Biochemist: The target is an IS110 family transposase from Streptococcus pneumoniae, possibly just one domain of it: MDNQVDLKYYIWRYSHALCGIDVAKNKHDVTALNVSGKTVLKPLTFSNNKAGFELLDLSLRQLNQDYLIALEDTGHYAFNLLNFLHEQGYKVYTY

The starting nanobody, numbered sequentially along its chain, is: EVKLVESGGGLVQPGGSLRLSCAASGSSSRLLIMGWYRQTPGKQRDLVADILSDGRTYYGDSVKGRFTISRDNTKNTVYLQMNSLKPEDTAVYYCYGLNVQFRRYWGQGTQVTVSS

In silico complex, binder last:
């Protein structure tokens, strides 16, 4: 029996390939799925600073997907990342 | 480690109502998606309803109009209000969650029985 929800279902609901960022104080972890729901970016840790944000941007550009980026709005820990993502024109879903 | 704990199941007559609750514990991070699946013996788990963290909902066709899903993000808790219950709603109801890194979590299930 299939005990797992097909992630393609959620890509359908969001109408985008999905990228999730787990926000923390000094560093973040990113995971990205393609439109079929398969992981296409290994979990990548990047620093909570401009250099880390530029690594994220480079990594996502190489995937050639129109991503929706999901992250929890943790207030000050997420503030600089959110500003960077918006400045670079990413579609962002905060919750 | 996230742990989902359901409550509110039981025995009810046709036409009756039940309210299920499910609380997520073990992490301070809010879940991206919470929801409910149900399973009858010999069948796969079927989606009953889910709710995104922004409040958008989806319902299975057999429950639309009778069930209402809601969540309280501050308590990391999801609710299922089940009205106008029918015998075919009898099942084990499982709480479900998806975190921002797309890891899946399941509750242990709570029995709902709708019988005269």

Structural biologist: Every structure and binding outcome here is a prediction from a modeled interface, not a measurement.

Biochemist: What happens in the first step, with S53N in CDR2 plus L98V and R104E in CDR3?

Structural biologist: Predicted affinity decreases sharply. Originally, the binder's Ser53 hydrogen-bonds to the target's Tyr93, Leu98 rests against its Tyr10, and Arg104 bonds to its Val5 backbone. The variant cannot be placed reliably, so its contacts are unknown and no single mutation can be blamed. We keep the starting design.

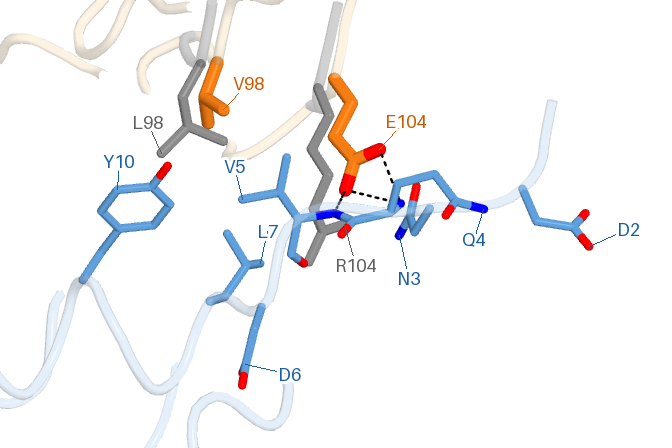
R104E and L98V near the target's Val5, Leu7 and Tyr10, with old side chains gray, new ones orange and target residues blue. Here and below, any dashes link polar atoms that lie close in one sampled model; the text follows the consensus of the predictions, so the two can differ.

Biochemist: What about R30S in CDR1, with F102L and R104D?

Structural biologist: This ranks far lower, with no dependable pose. The binder's Arg30 forms a salt bridge with the target's Glu72, which serine cannot reproduce. Leucine offers less surface than Phe102 to the target's Leu7, Leu18 and Leu33, and aspartate shortens position 104 and reverses its charge. Any of these could contribute.

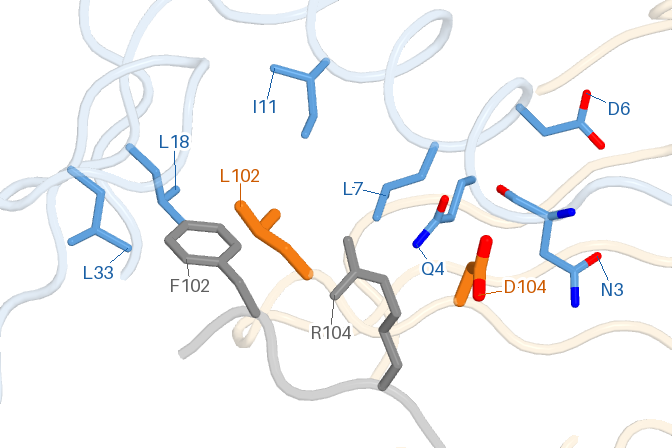
F102L and R104D near the target's Asn3, Leu7, Leu18 and Leu33.

Biochemist: And S53N by itself?

Structural biologist: It is predicted to impair binding severely. The binder's Ser53 lies against the target's Tyr95 while hydrogen-bonding to Tyr93. The longer asparagine may not suit that arrangement with these particular neighbors, but its pose is too uncertain to tell.

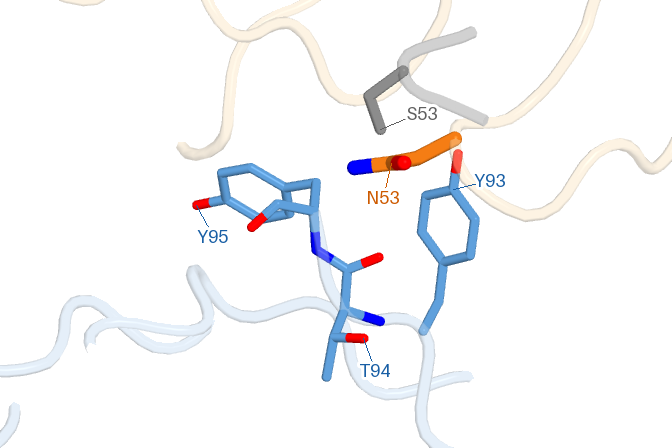
S53N beside the target's Tyr93 and Tyr95.

Biochemist: How does L32A in CDR1 fare?

Structural biologist: It comes out far behind in the prediction, without a settled pose. The binder's Leu32 nestles against the target's Tyr93 and Tyr95. Alanine's lone methyl group probably leaves too little nonpolar surface to meet those rings.

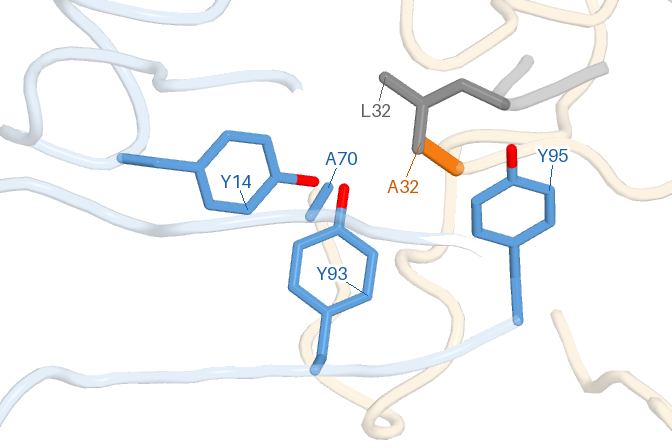
L32A among the target's Tyr14, Ala70, Tyr93 and Tyr95.

Biochemist: Suppose R30S is paired with V100Y in CDR3?

Structural biologist: The predicted effect is strongly negative. The binder's Val100 sits against the target's strands at Gly20, Ile21, Asp22, Ala70 and Tyr95. Tyrosine may crowd that spot, but the Arg30 salt bridge goes too, and no trustworthy structure separates the effects.

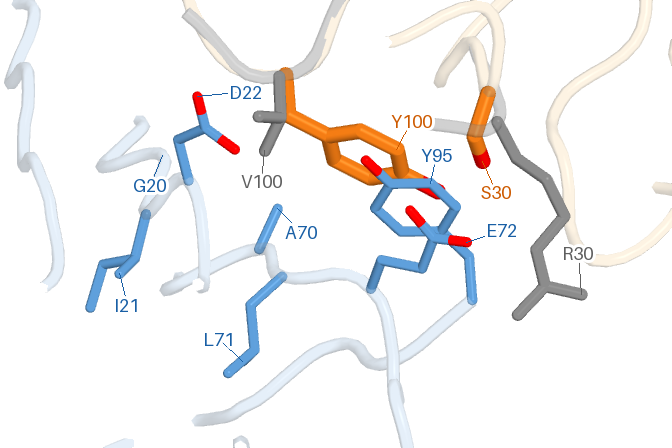
V100Y and R30S, overlaid on the earlier pose, near the target's Gly20, Asp22, Glu72 and Tyr95.

Biochemist: Next come R30E, L32H and, in CDR2, D50I.

Structural biologist: Predicted affinity decreases steeply, and the placement is unreliable. Glutamate could repel the target's Glu72, and histidine brings polarity to Leu32's nonpolar contact. Isoleucine cannot replace the binder's Asp50 in its salt bridge to the target's Arg13 or its hydrogen bond to Tyr9.

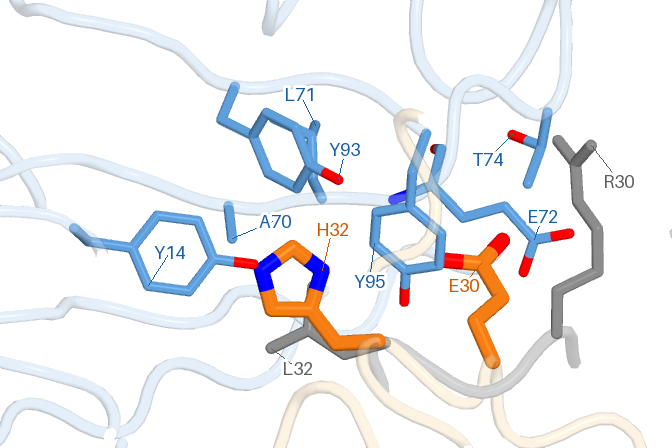
R30E and L32H, overlaid on the earlier pose, near the target's Glu72, Tyr93 and Tyr95.

Biochemist: What do S29Y in CDR1 and V100L do?

Structural biologist: The pair ranks much lower. The binder's Ser29 only grazes the target's Asp22 and Glu72, whereas Val100 is well surrounded. Both replacements are larger, so crowding is plausible, though there is no credible pose to show it.

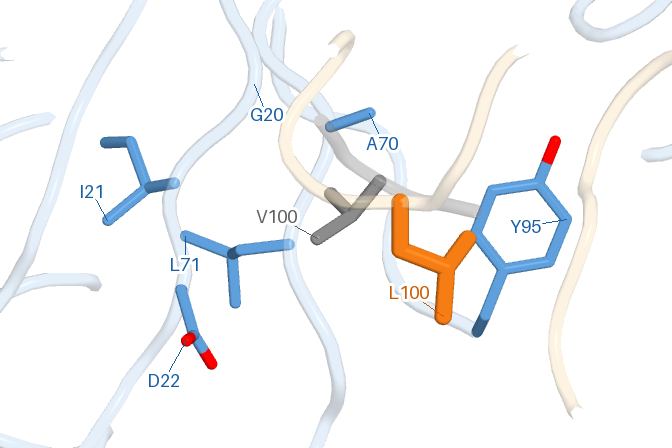
V100L near the target's Gly20, Ile21, Asp22 and Ala70.

Biochemist: How about R30V, S53T and L98I?

Structural biologist: They are predicted to impair binding greatly, leaving the arrangement unresolved. Valine gives up the charge facing the target's Glu72. The other mutations look conservative, but both branch close to the backbone, which might disturb the fit against its Tyr93 and Tyr10.

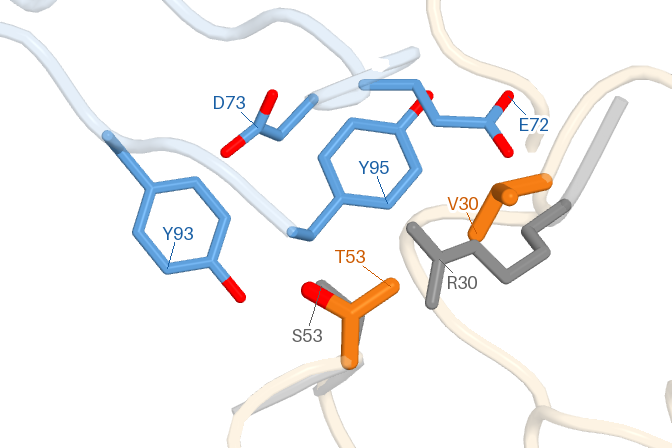
R30V and S53T, overlaid on the earlier pose, near the target's Glu72, Tyr93 and Tyr95.

Biochemist: And L32A together with Y96F in CDR3?

Structural biologist: That falls far behind in the prediction, again with no clear placement. Phenylalanine retains the ring with which the binder's Tyr96 meets the target's Val5 and Tyr10. Since L32A alone causes a large drop, we learn little about removing the hydroxyl.

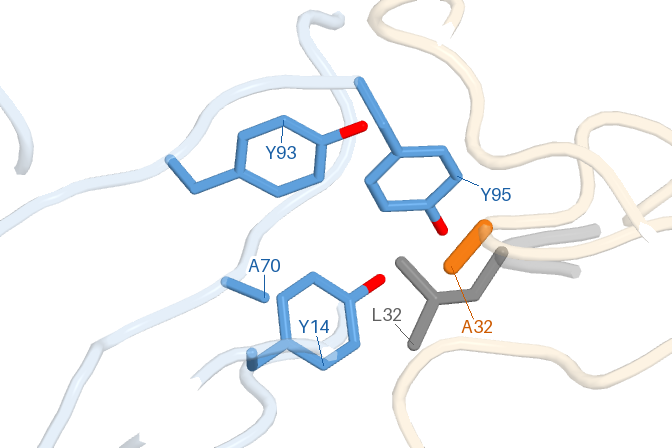
L32A with the target's Tyr14, Ala70, Tyr93 and Tyr95.

Biochemist: What does Y96W do alone?

Structural biologist: Predicted affinity is essentially unchanged. Tryptophan touches the same target residues, Val5 and Tyr10, so a larger ring seems tolerated. Elsewhere, the binder's Asp50 and Leu52 gain contact with the target's Tyr10, while Asp50 loses its hydrogen bond to Tyr9. The starting sequence remains the best design so far.

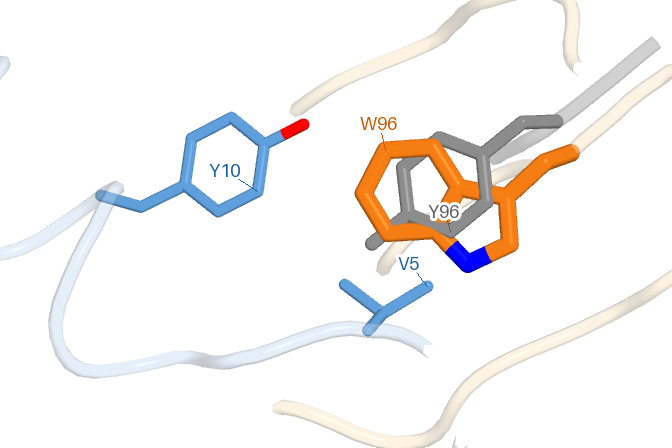
Y96W beside the target's Val5 and Tyr10.

Biochemist: What is the result of F102S?

Structural biologist: The predicted effect is large and negative. The binder's Phe102 covers a mostly nonpolar target patch formed by Leu7, Leu18, Cys19, Gly20, Thr31 and Leu33. The serine variant has no reliable pose, probably because a small polar group cannot bury that surface.

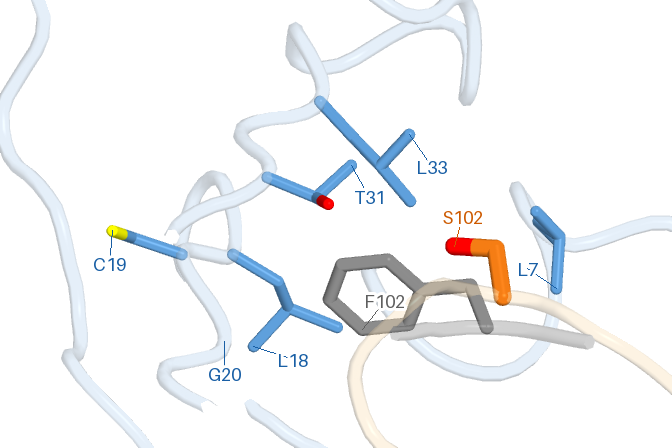
F102S, overlaid on the earlier pose, near the target's Leu7, Leu18, Thr31 and Leu33.

Biochemist: Take L32V with Y96R.

Structural biologist: This ranks far lower, and its docking is uncertain. Valine reaches less far than leucine toward the target's Tyr93 and Tyr95, while arginine replaces an aromatic ring with a charge beside its Val5 and Tyr10. Either could spoil the packing.

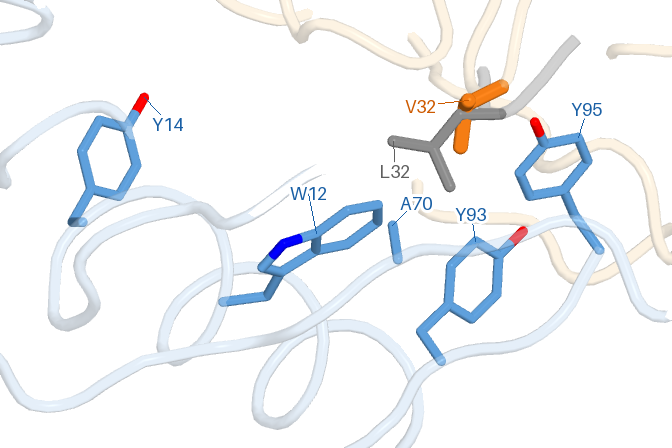
L32V near the target's Tyr14, Tyr93 and Tyr95.

Biochemist: What follows from R30F, D50Q and L98P?

Structural biologist: Predicted affinity decreases heavily, with no convincing pose. Neutral replacements cannot form the salt bridges to the target's Glu72 and Arg13. Proline could also distort the binder's backbone where Leu98 meets the target's Tyr10.

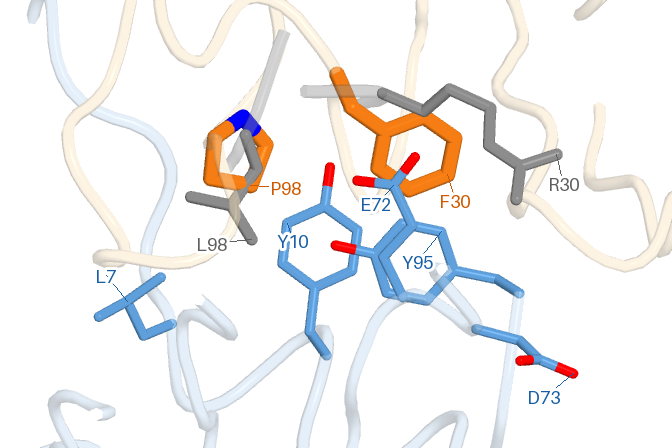
R30F and L98P, overlaid on the earlier pose, near the target's Tyr10, Glu72 and Tyr95.

Biochemist: And Q101M in CDR3?

Structural biologist: Predicted affinity increases. The binder's Gln101 lies against only the target's Asp22. Methionine keeps that contact and extends to Asp29, Val30, Thr31 and Pro43, although the binder's Arg104 stops packing against the target's Val5. A flexible, nonpolar chain probably settles along this surface more readily than an amide, which prefers water or hydrogen-bond partners. This becomes the best design so far.

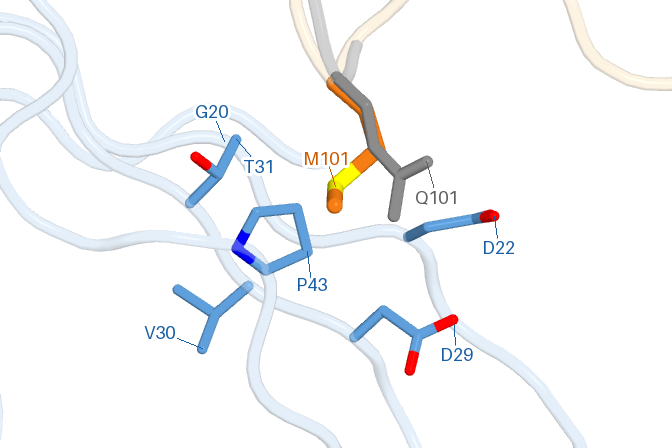
Q101M near the target's Asp22, Asp29, Val30, Thr31 and Pro43.

Biochemist: On that background, what do L32F and, in CDR2, Y58N do?

Structural biologist: They come out ahead in the prediction, and both carry forward. In this background, the binder's Leu32 touches the target's Tyr14, Tyr93 and Tyr95; phenylalanine keeps these and adds Ala70. The binder's Asn58 gives up tyrosine's contact with the target's Trp12, stays against Arg13 and gains a hydrogen bond to Tyr9. Fuller packing among the rings and the new bond could each help, but neither mutation is tested alone.

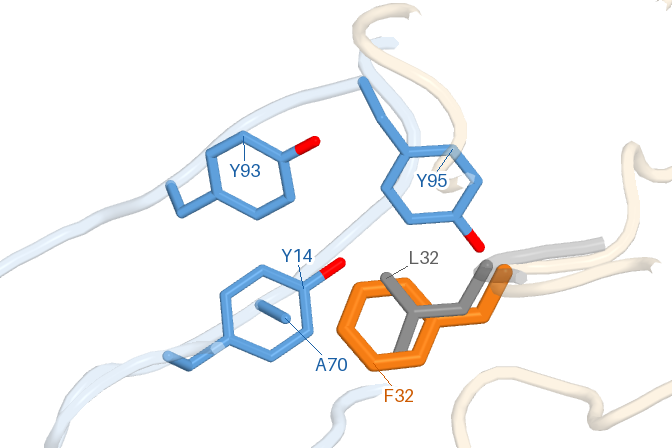
L32F among the target's Tyr14, Ala70, Tyr93 and Tyr95.

Biochemist: What if we then add L52D in CDR2, S53N and R104E?

Structural biologist: The combination is predicted to improve binding and becomes the best design so far. The binder's Asp52 trades leucine's packing against the target's Arg13 and Tyr14 for a hydrogen bond to Tyr14. Asn53 stays against the target's Tyr95 but loses serine's bond to Tyr93. Glu104 leaves the target's Leu7 for Asn3 and Gln4 and bonds to the backbone of Gln4 and Val5, plausibly because a carboxylate suits exposed backbone NH groups. The binder's Tyr96 also gains a hydrogen bond to the target's Tyr10.

S53N alone ranks far lower on the starting design, as does the first step containing both it and R104E. Context evidently matters, though the contacts don't reveal which mutation makes the difference.

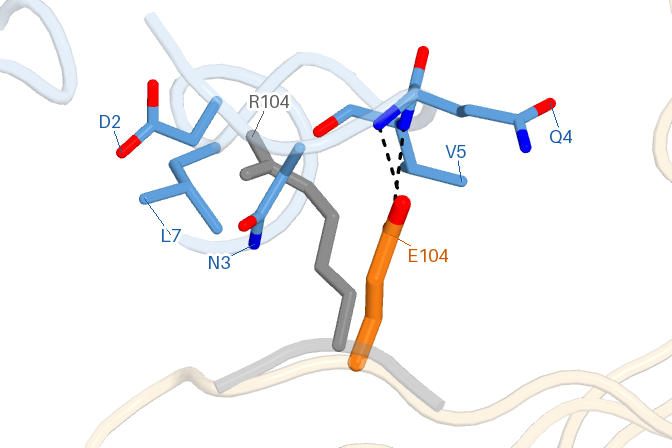
R104E near the target's Asn3, Gln4, Val5 and Leu7.

Biochemist: How does T57H in CDR2 compare?

Structural biologist: It ranks about level. Threonine and histidine both merely brush the target's Arg13, so the position probably contributes little. We keep Thr57.

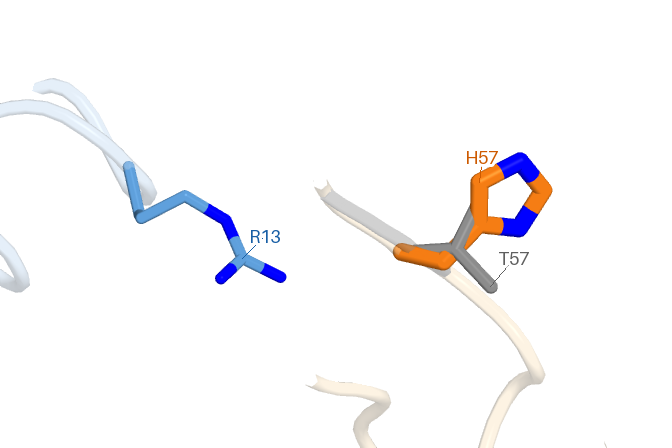
T57H near the target's Arg13.

Biochemist: Which design is best overall?

Structural biologist: The one carrying L32F, L52D, S53N, Y58N, Q101M and R104E. It ranks far higher than the start, with a confidently predicted interface: EVKLVESGGGLVQPGGSLRLSCAASGSSSRLFIMGWYRQTPGKQRDLVADIDNDGRTNYGDSVKGRFTISRDNTKNTVYLQMNSLKPEDTAVYYCYGLNVMFREYWGQGTQVTVSS

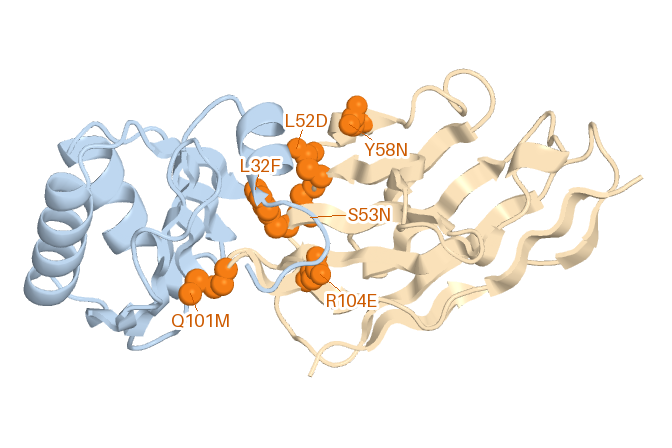
The final complex, with the target pale blue, the binder pale orange and the mutated side chains as orange spheres.

Biochemist: So what does this target want from a binder?

Structural biologist: The predictions favor nonpolar coverage of its strands by CDR3: compact Val100 near the target's Gly20 and Ala70, flexible Met101 reaching its Val30 and Pro43, and aromatic Phe102 over its Leu7, Leu18 and Leu33. Binder position 32 suits a large hydrophobic side chain among the target's tyrosines, and position 96 an aromatic ring beside its Val5 and Tyr10.

Around these, the favored design has Arg30 facing the target's Glu72, Asp50 pairing with its Arg13, Asp52 and Asn58 bonding to its Tyr14 and Tyr9, and Glu104 engaging its N-terminal backbone, though none of these is tested alone.

The clearest things to avoid are small side chains at binder positions 32 and 102. Replacing Arg30 or Asp50, or enlarging Val100, also ranks poorly, but always alongside other mutations. Asparagine at 53 is favored only in combination, so its predicted effect should be judged with the rest of the design in place.